Side-chain swaps in a minibinder for a META domain protein

The binder covers a largely hydrophobic β-sheet surface, bordered by methionine- and leucine-bearing loops, on a META domain-containing protein from Ignavibacteriota.

Target: MLKYFFISVLFFNITYSQTSIDKIINESWVLTKQEFFSSLKTEDFEKREAMGYSGFVIVDTLNSNIVEIGYFFNSEGIQSMRGISNKNKSEKDSKKLYDFLYSSIKELLGKPISENEMLGSKIIQWKNKNTKIFINYNSETCMLSILK

Starting 94-residue helical binder: SADAIEFFLDMQFQFLLLFLLQNDEESKKAVIKKFKMLKEEAKKYVKGLDDEVDDAIDKLEDAIDDPDFAEKAYELFKKLLKKLKKKIEEKKKQ

Predicted starting complex, target first:
């Protein structure tokens, strides 16, 4: 009894510490009003504008892939884009992330609506209700983009 | 931060590829619009890079009906983005 409880608690804690692709794709585009506002300082928000957008990037781990995850807000302060990319720009890390993302999103959403190749990049698209989801993959970079 | 800006710019490059896949007049205009947005961002970091973006825009507008438009746009944006990211990194160290 105690052995299995300890193992169960250990696995439970490990699960809670990991970011999942389902969470990034399907979780609310405002984490919470409180989390959103507490994570952004007015001065930092204004200083991080690019092309009318602002946001932040974190480094995290997705199934043993070291990634950057970006969260971006439009000029009205509404979250409108998320991105995930391999932090180390190498063929090995790009492929490893691509294989994980493709299989995970296919399991979650089914077959992509399109798969194309152009200019050395593989471009895979899904639609998930009100969001567009696509992967651009080449020998250095795999980037998942989610647009609302 | 500057890291978030660079990541955002990389995302814009990925959007460019989606427009190049469509290969219609509206998509080509959207590609040129991405360069105009890159020009405005370049003004914040380095004197003269916005002029290089203007030169690229002129080339693309002249080549809008060329069969190699997509390859030209891809290589020009990639080159300019690399230069801009370098200047962003240099500004972070100041």
């Amino acid at each position: 009894m105690l052995k299995y409880f300890f193992i169960s608690v250990l696995f439970f804690n490990i699960t809670y510490s990991q970011t999942s692709i389902d969470k990034i794709i399907n979780e609310s585009w405002v984490l919470t009003k409180q989390e959103f506002f507490s994570s952004l300082k007015t001065e930092d928000f204004e200083k991080r504008e690019a092309m009318g957008y602002s946001g932040f990037v974190i480094v995290d781990t997705l199934n043993s892939n070291i990634v950057e995850i970006g969260y971006f807000f439009n000029s009205e302060g509404i979250q409108s884009m998320r991105g995930i990319s391999n932090k180390n720009k190498s063929e090995k890390d790009s492929k490893k992330l691509y294989d994980f993302l493709y299989s995970s999103i296919k399991e979650l959403l089914g077959k992509p609506i399109s798969e194309n190749e152009m200019l050395g990049s593989k471009i895979i698209q899904w639609k998930n209700k009100n969001t567009k989801i696509f992967i651009n993959y080449n020998s250095e970079t795999c980037m998942l983009s989610i647009l609302k | 931060s500057a890291d978030a800006i660079e990541f955002f710019l990389d995302m814009q490059f990925q959007f460019l590829l989606l427009f190049l896949l469509q290969n219609d007049e509206e998509s080509k205009k959207a590609v040129i619009k991405k360069f105009k947005m890159l020009k405005e961002e370049a003004k914040k970091y380095v004197k003269g890079l916005d002029d290089e973006v203007d030169d690229a825009i002129d080339k693309l507008e002249d080549a809008i009906d060329d069969p190699d438009f997509a390859e030209k746009a891809y290589e020009l944006f990639k080159k300019l983005l690399k230069k801009l990211k370098k200047k962003i990194e240099e500004k972070k160290k100041q």

All structures and binding outcomes here are computed, not measured. Each variant is built on the template, meaning the best design so far. Swaps are always in the binder, and target residues are labelled as such.

1. Which is predicted to bind more strongly, the template or the p.Ala4Val, p.Met11Phe, p.Phe15Ile, p.Met37Ala variant? Result: the template. In the first helix, Phe11 reaches further across the sheet, but Ile15 gives up target Met81 and Phe134, and binder Phe7 loses target Ile84 and Ser85. The rigid ring at position 11 may shift the helix.

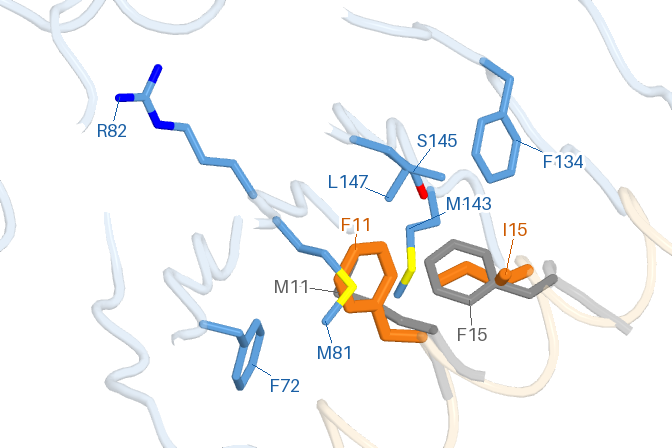
p.Met11Phe and p.Phe15Ile near target Phe72, Met81 and Leu147, with old side chains gray, new ones orange and target residues blue. The close-ups each come from a single predicted structure, whose polar contacts are dashed; the text counts only contacts that most of the models share.

2. Would one expect weaker binding with p.Phe8Leu, p.Leu9Tyr and p.Leu18Arg? Result: yes, much weaker binding is expected. The variant cannot be placed reliably, so its contacts are unknown. Leu18 lies against target Gln125 and Phe134 in the template, where a partly buried charge could be costly.

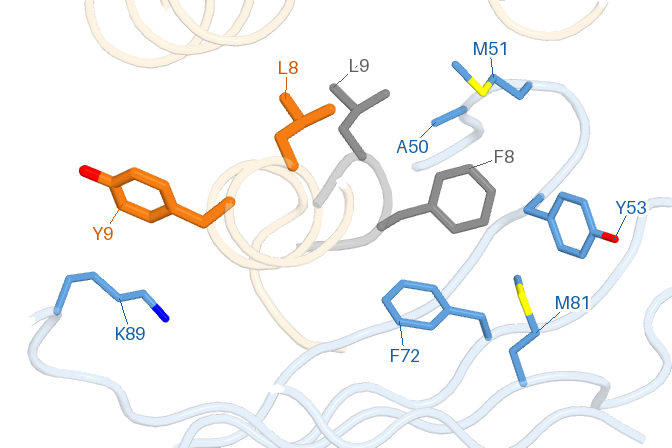
p.Phe8Leu and p.Leu9Tyr overlaid on the template pose, near target Met51, Tyr53 and Phe72.

3. With p.Asp3Lys, p.Phe15Ile and p.Glu71Lys, is binding predicted to drop? Result: no, it is predicted to rise, and this becomes the template. Where Asp3 only grazes target Val57, Lys3 forms a salt bridge with target Glu68, a plausible source of the gain. The smaller Ile15 keeps only target Leu147, and position 71 stays against target Leu119.

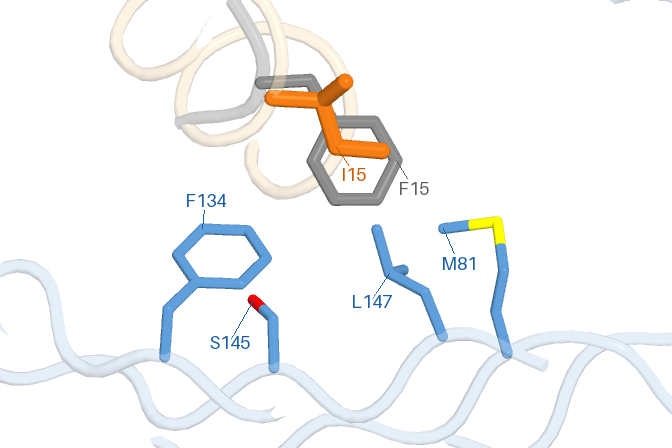
p.Phe15Ile near target Met81, Phe134 and Leu147.

4. Is the p.Leu18Ser, p.Leu21Trp, p.Ala70Ile variant modelled as affinity-enhancing, affinity-reducing or neutral? Result: strongly affinity-reducing in the prediction. Trp21 hydrogen-bonds to target Asn116 but loses target Ile123, while Ser18 loses target Gln125. Ile70 settles against target Met118, apparently too little to offset losing both leucines.

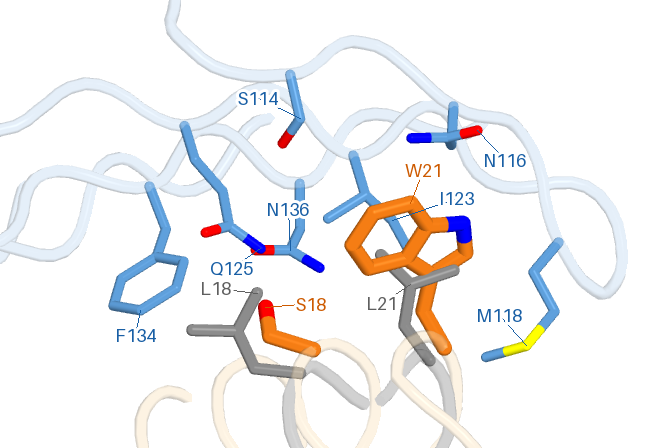
p.Leu21Trp and p.Leu18Ser near target Asn116, Ile123 and Phe134.

5. Do p.Ala4Arg, p.Phe8Leu, p.Met11Ala and p.Leu38Lys weaken predicted binding? Result: yes, greatly. No dependable binding arrangement emerges. Alanine probably cannot fill the space Met11 occupies among target Phe72, Met81 and Met143, though the new charges may also matter.

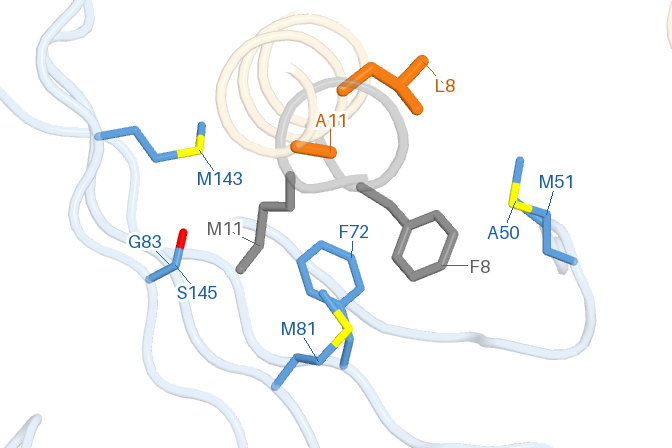
p.Met11Ala and p.Phe8Leu overlaid on the template pose, near target Phe72, Met81 and Met143.

6. How does the p.Ala4Val, p.Phe8Leu, p.Gln14Ser, p.Ala70Pro variant rank against the template? Result: it is predicted to bind more strongly and becomes the new template. Val4 keeps target Phe56 and adds target Glu46, Val57 and Phe72, while Pro70, in the fourth helix, rests on target Met118. This packing may outweigh Leu8's shorter reach and the loss of both Lys3's salt bridge and Gln14's hydrogen bonds to target Asn136.

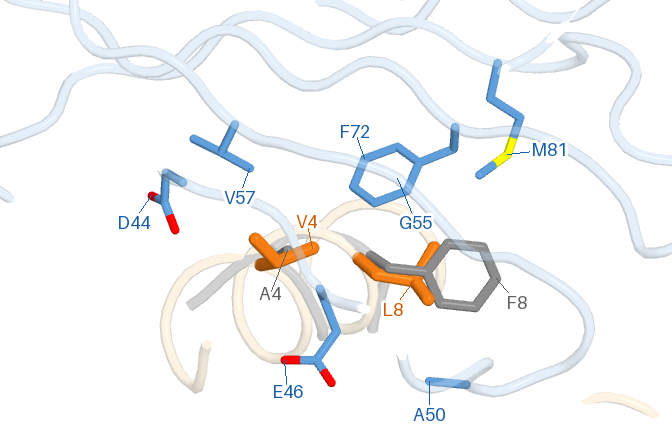
p.Phe8Leu and p.Ala4Val near target Glu46, Val57 and Phe72.

7. Should one anticipate poorer binding with p.Gln22Glu, p.Lys34Leu and p.Met37Val? Result: no, comparable binding is anticipated, and the template stays. Positions 22 and 34 have little or no target contact either way. In the second helix, Val37 preserves methionine's hydrophobic contact with target Met51.

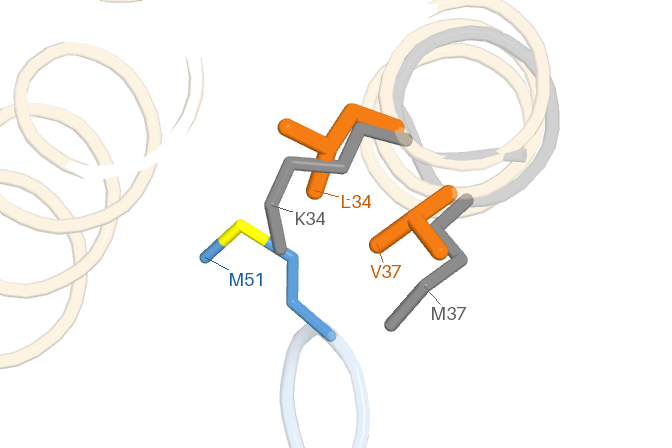
p.Met37Val and p.Lys34Leu near target Met51.

8. Suppose p.Phe7Met, p.Asp10Tyr, p.Ser14Ile and p.Tyr74Trp are introduced: does predicted binding fall? Result: yes, steeply. The binder sits differently, with position 7 leaving its site around target Val57, Gly70 and Phe72. Tyr10 meets target Met118, and position 74 moves from target Leu119 to target Met51. Removing Phe7 may release an anchor.

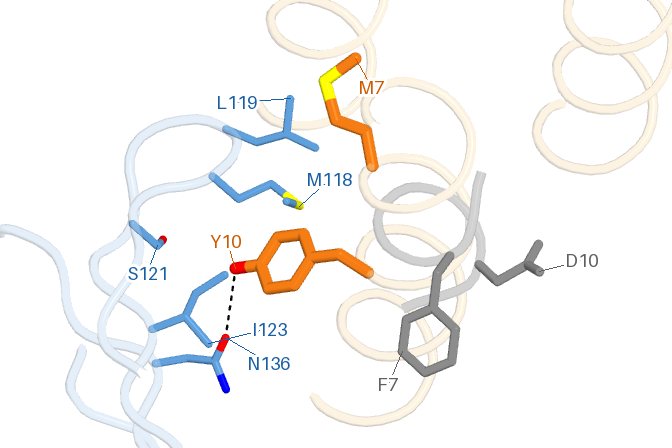
p.Phe7Met and p.Asp10Tyr near target Met118, Leu119 and Asn136, with the template overlaid on the variant's pose.

9. Do p.Asp10Asn, p.Ile15Asn, p.Lys71Asp and p.Tyr74Val enhance, reduce or preserve computed affinity? Result: computed affinity is sharply reduced. Asn15 loses target Phe134 and puts a polar amide against target Leu147, probably a poor match. Asp71 retreats from target Leu119, which Val74 still touches, and binder Ser1 and Lys44 lose hydrogen bonds to a target loop.

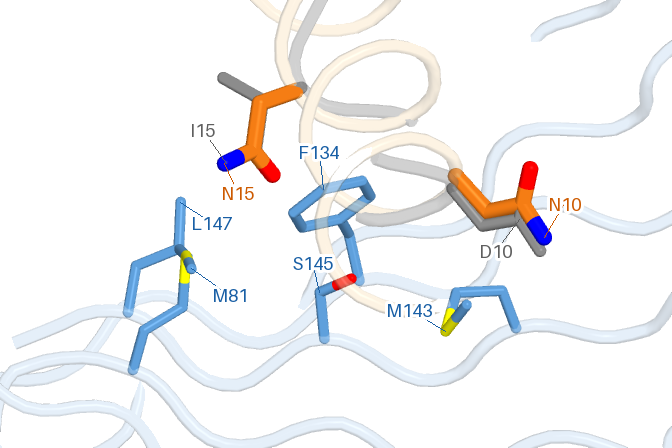
p.Ile15Asn and p.Asp10Asn near target Phe134, Met143 and Leu147.

10. Do p.Leu8Trp, p.Tyr45Trp and p.Pro70Tyr make a weaker binder? Result: yes, it is predicted to be weaker. Trp8 gains target Met51 and Met81 but loses target Ala50, and Tyr70 lacks proline's contact with target Met118. Binder Val4, Ile5 and Gln12 also shed contacts, suggesting that the added bulk displaces the neighbouring target loop.

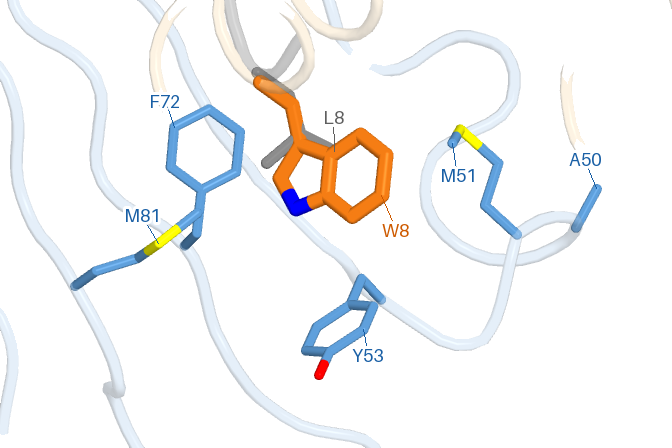
p.Leu8Trp near target Met51, Tyr53 and Phe72.

11. Which has stronger modelled binding, the p.Lys3Glu, p.Phe7Tyr, p.Tyr74Leu variant or the template? Result: the template, by far. Tyr7 occupies phenylalanine's site and adds hydrogen bonds to the target backbone, which may not repay burying its hydroxyl. Glu3 loses lysine's light contacts, perhaps repelled by target Asp44 and Glu68. Leu74 retains target Leu119, but Pro70 loses target Met118.

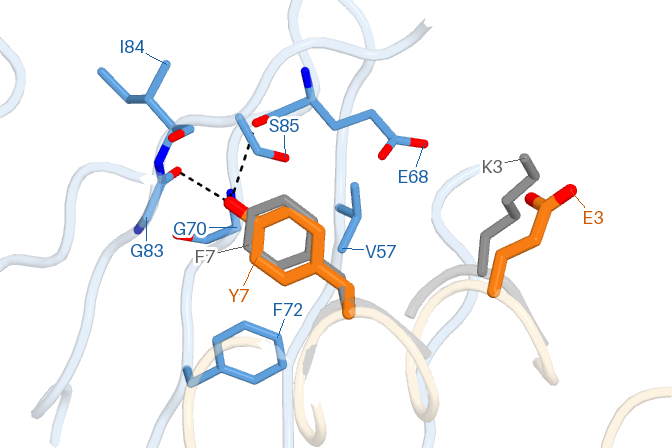
p.Phe7Tyr and p.Lys3Glu near target Glu68, Gly70 and Gly83.

12. Would binding be expected to suffer with p.Lys3Arg, p.Asp10Glu, p.Leu21His and p.Lys44Phe? Result: no, similar binding is expected, so the template is kept. Arg3 pairs with target Glu68 but approaches the like-charged target Lys89. His21 trades target Met118 for a hydrogen bond to target Asn116, and Phe44 exchanges a hydrogen bond for contact with target Arg48. Gains and losses may cancel.

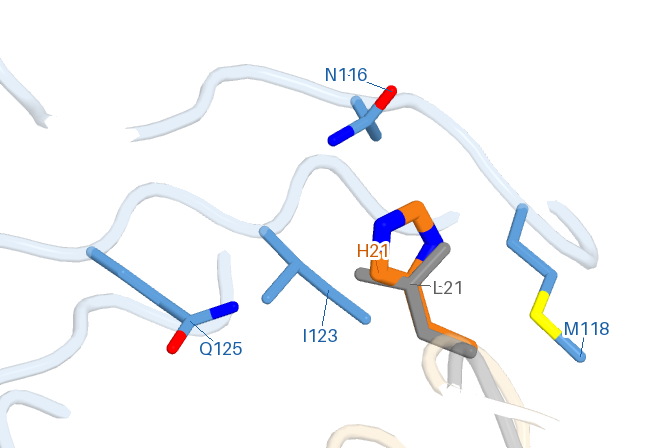
p.Leu21His near target Asn116, Met118 and Ile123.

13. Given p.Glu6His, p.Leu8Pro and p.Glu40Lys, is binding predicted to drop? Result: yes, by a large margin. Positions 6 and 40 remain off the interface, while Pro8 loses target Tyr53 and Val4 loses target Phe56 and Phe72. Proline lacks the backbone NH used in helical hydrogen bonds and may distort the first helix.

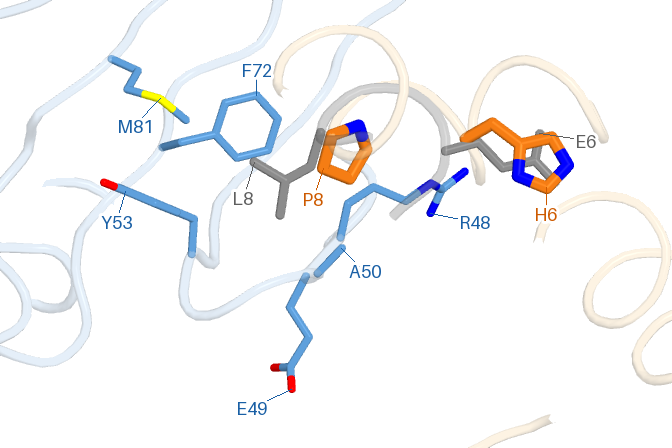
p.Leu8Pro and p.Glu6His near target Arg48, Ala50 and Tyr53.

14. How does the p.Phe7Val, p.Pro70Trp, p.Tyr74Met variant classify: enhancing, reducing or neutral? Result: it strongly reduces predicted affinity. Its position on the target is uncertain. Short, branched valine probably cannot span Phe7's broad site, and the other swaps may disturb contacts with target Met118 and Leu119.

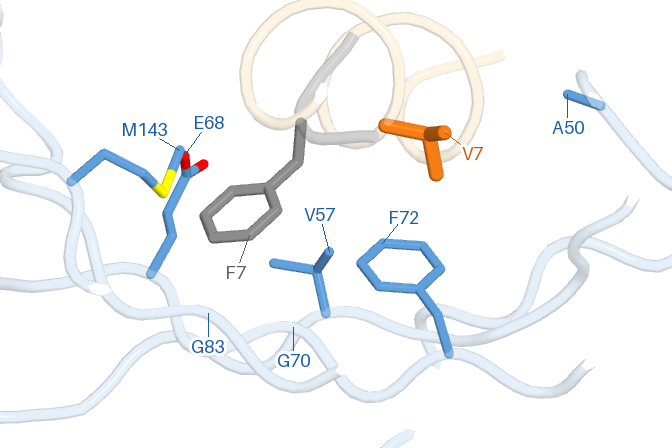
p.Phe7Val overlaid on the template pose, near target Val57, Gly70 and Phe72.

15. Do p.Phe7Arg, p.Leu17Tyr and p.Leu18Phe weaken modelled binding? Result: yes, severely. There is no trustworthy complex to inspect. Charged arginine seems ill-suited to Phe7's mostly nonpolar site, and the new rings could crowd target Ile123 and Phe134.

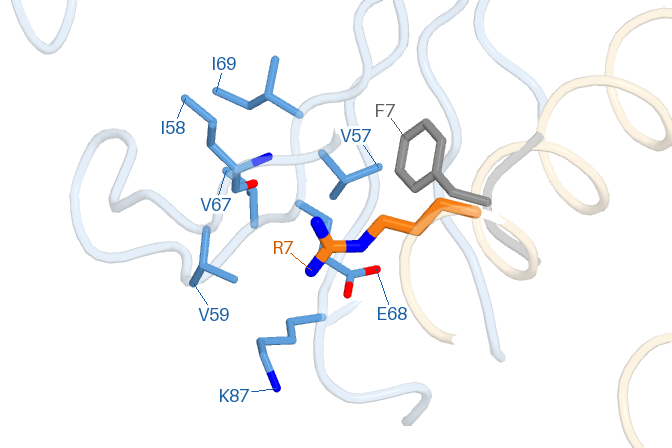
p.Phe7Arg overlaid on the template pose, near target Val57, Val59 and Glu68.

16. Between the template and the p.Ser1Ala, p.Leu9Asn, p.Leu21Asp variant, which is predicted to bind better? Result: the template, by a wide margin. The variant finds no convincing placement. Ala1 removes a hydroxyl beside target Asp44, while Asn9 and Asp21 replace leucines touching target Met51 and Met118, respectively, probably sacrificing hydrophobic packing.

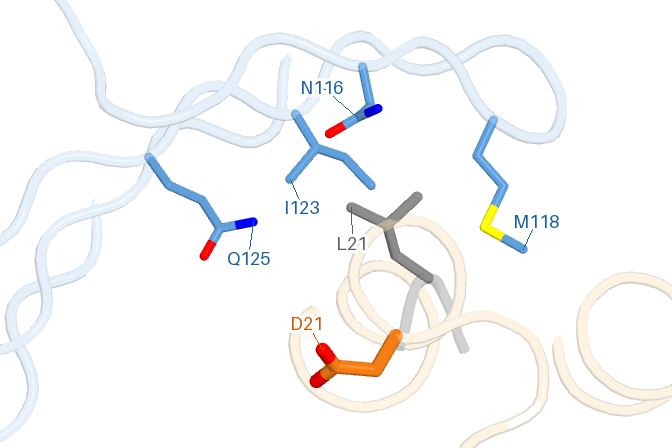
p.Leu21Asp overlaid on the template pose, near target Asn116, Met118 and Ile123.

Variant 6 is the best design overall, with a confidently modelled interface and better predicted binding than the start. It carries p.Asp3Lys, p.Ala4Val, p.Phe8Leu, p.Gln14Ser, p.Phe15Ile, p.Ala70Pro and p.Glu71Lys.

Final binder: SAKVIEFLLDMQFSILLLFLLQNDEESKKAVIKKFKMLKEEAKKYVKGLDDEVDDAIDKLEDAIDDPDFPKKAYELFKKLLKKLKKKIEEKKKQ

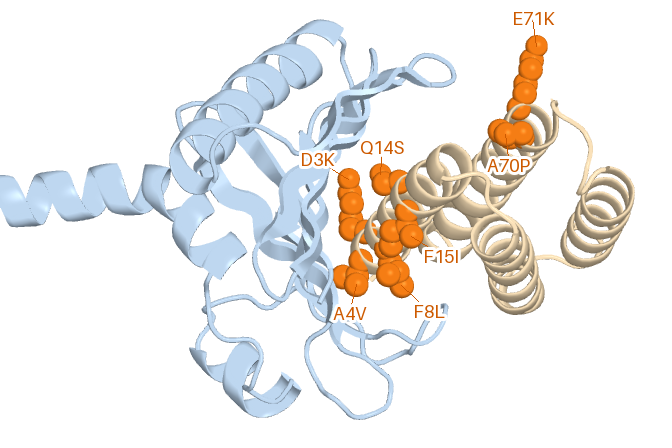
The final complex, with the target pale blue, the binder pale orange and side chains that differ from the start as orange spheres.

What does this target want from a binder? Since swaps always come in groups, individual preferences are inferences. The predictions favor a hydrophobic first helix lying across the sheet, with Phe7 over target Gly70 and Gly83 and flexible Met11 beside target Phe72 and Met143. Around these they favor moderately sized aliphatic side chains: Val4, Leu8, Leu9, Ile15, Leu18 and Leu21. Pro70 and Tyr74 cover target Met118 and Leu119, and a positive charge at position 3 appears to suit target Glu68.

Valine at binder position 37 and histidine at 21 seem tolerated. The predictions argue against replacing Phe7, even with tyrosine, or giving up Met11, Leu18 or Tyr74. They also disfavor proline or tryptophan at position 8, and small polar or acidic residues at 9, 15 and 21.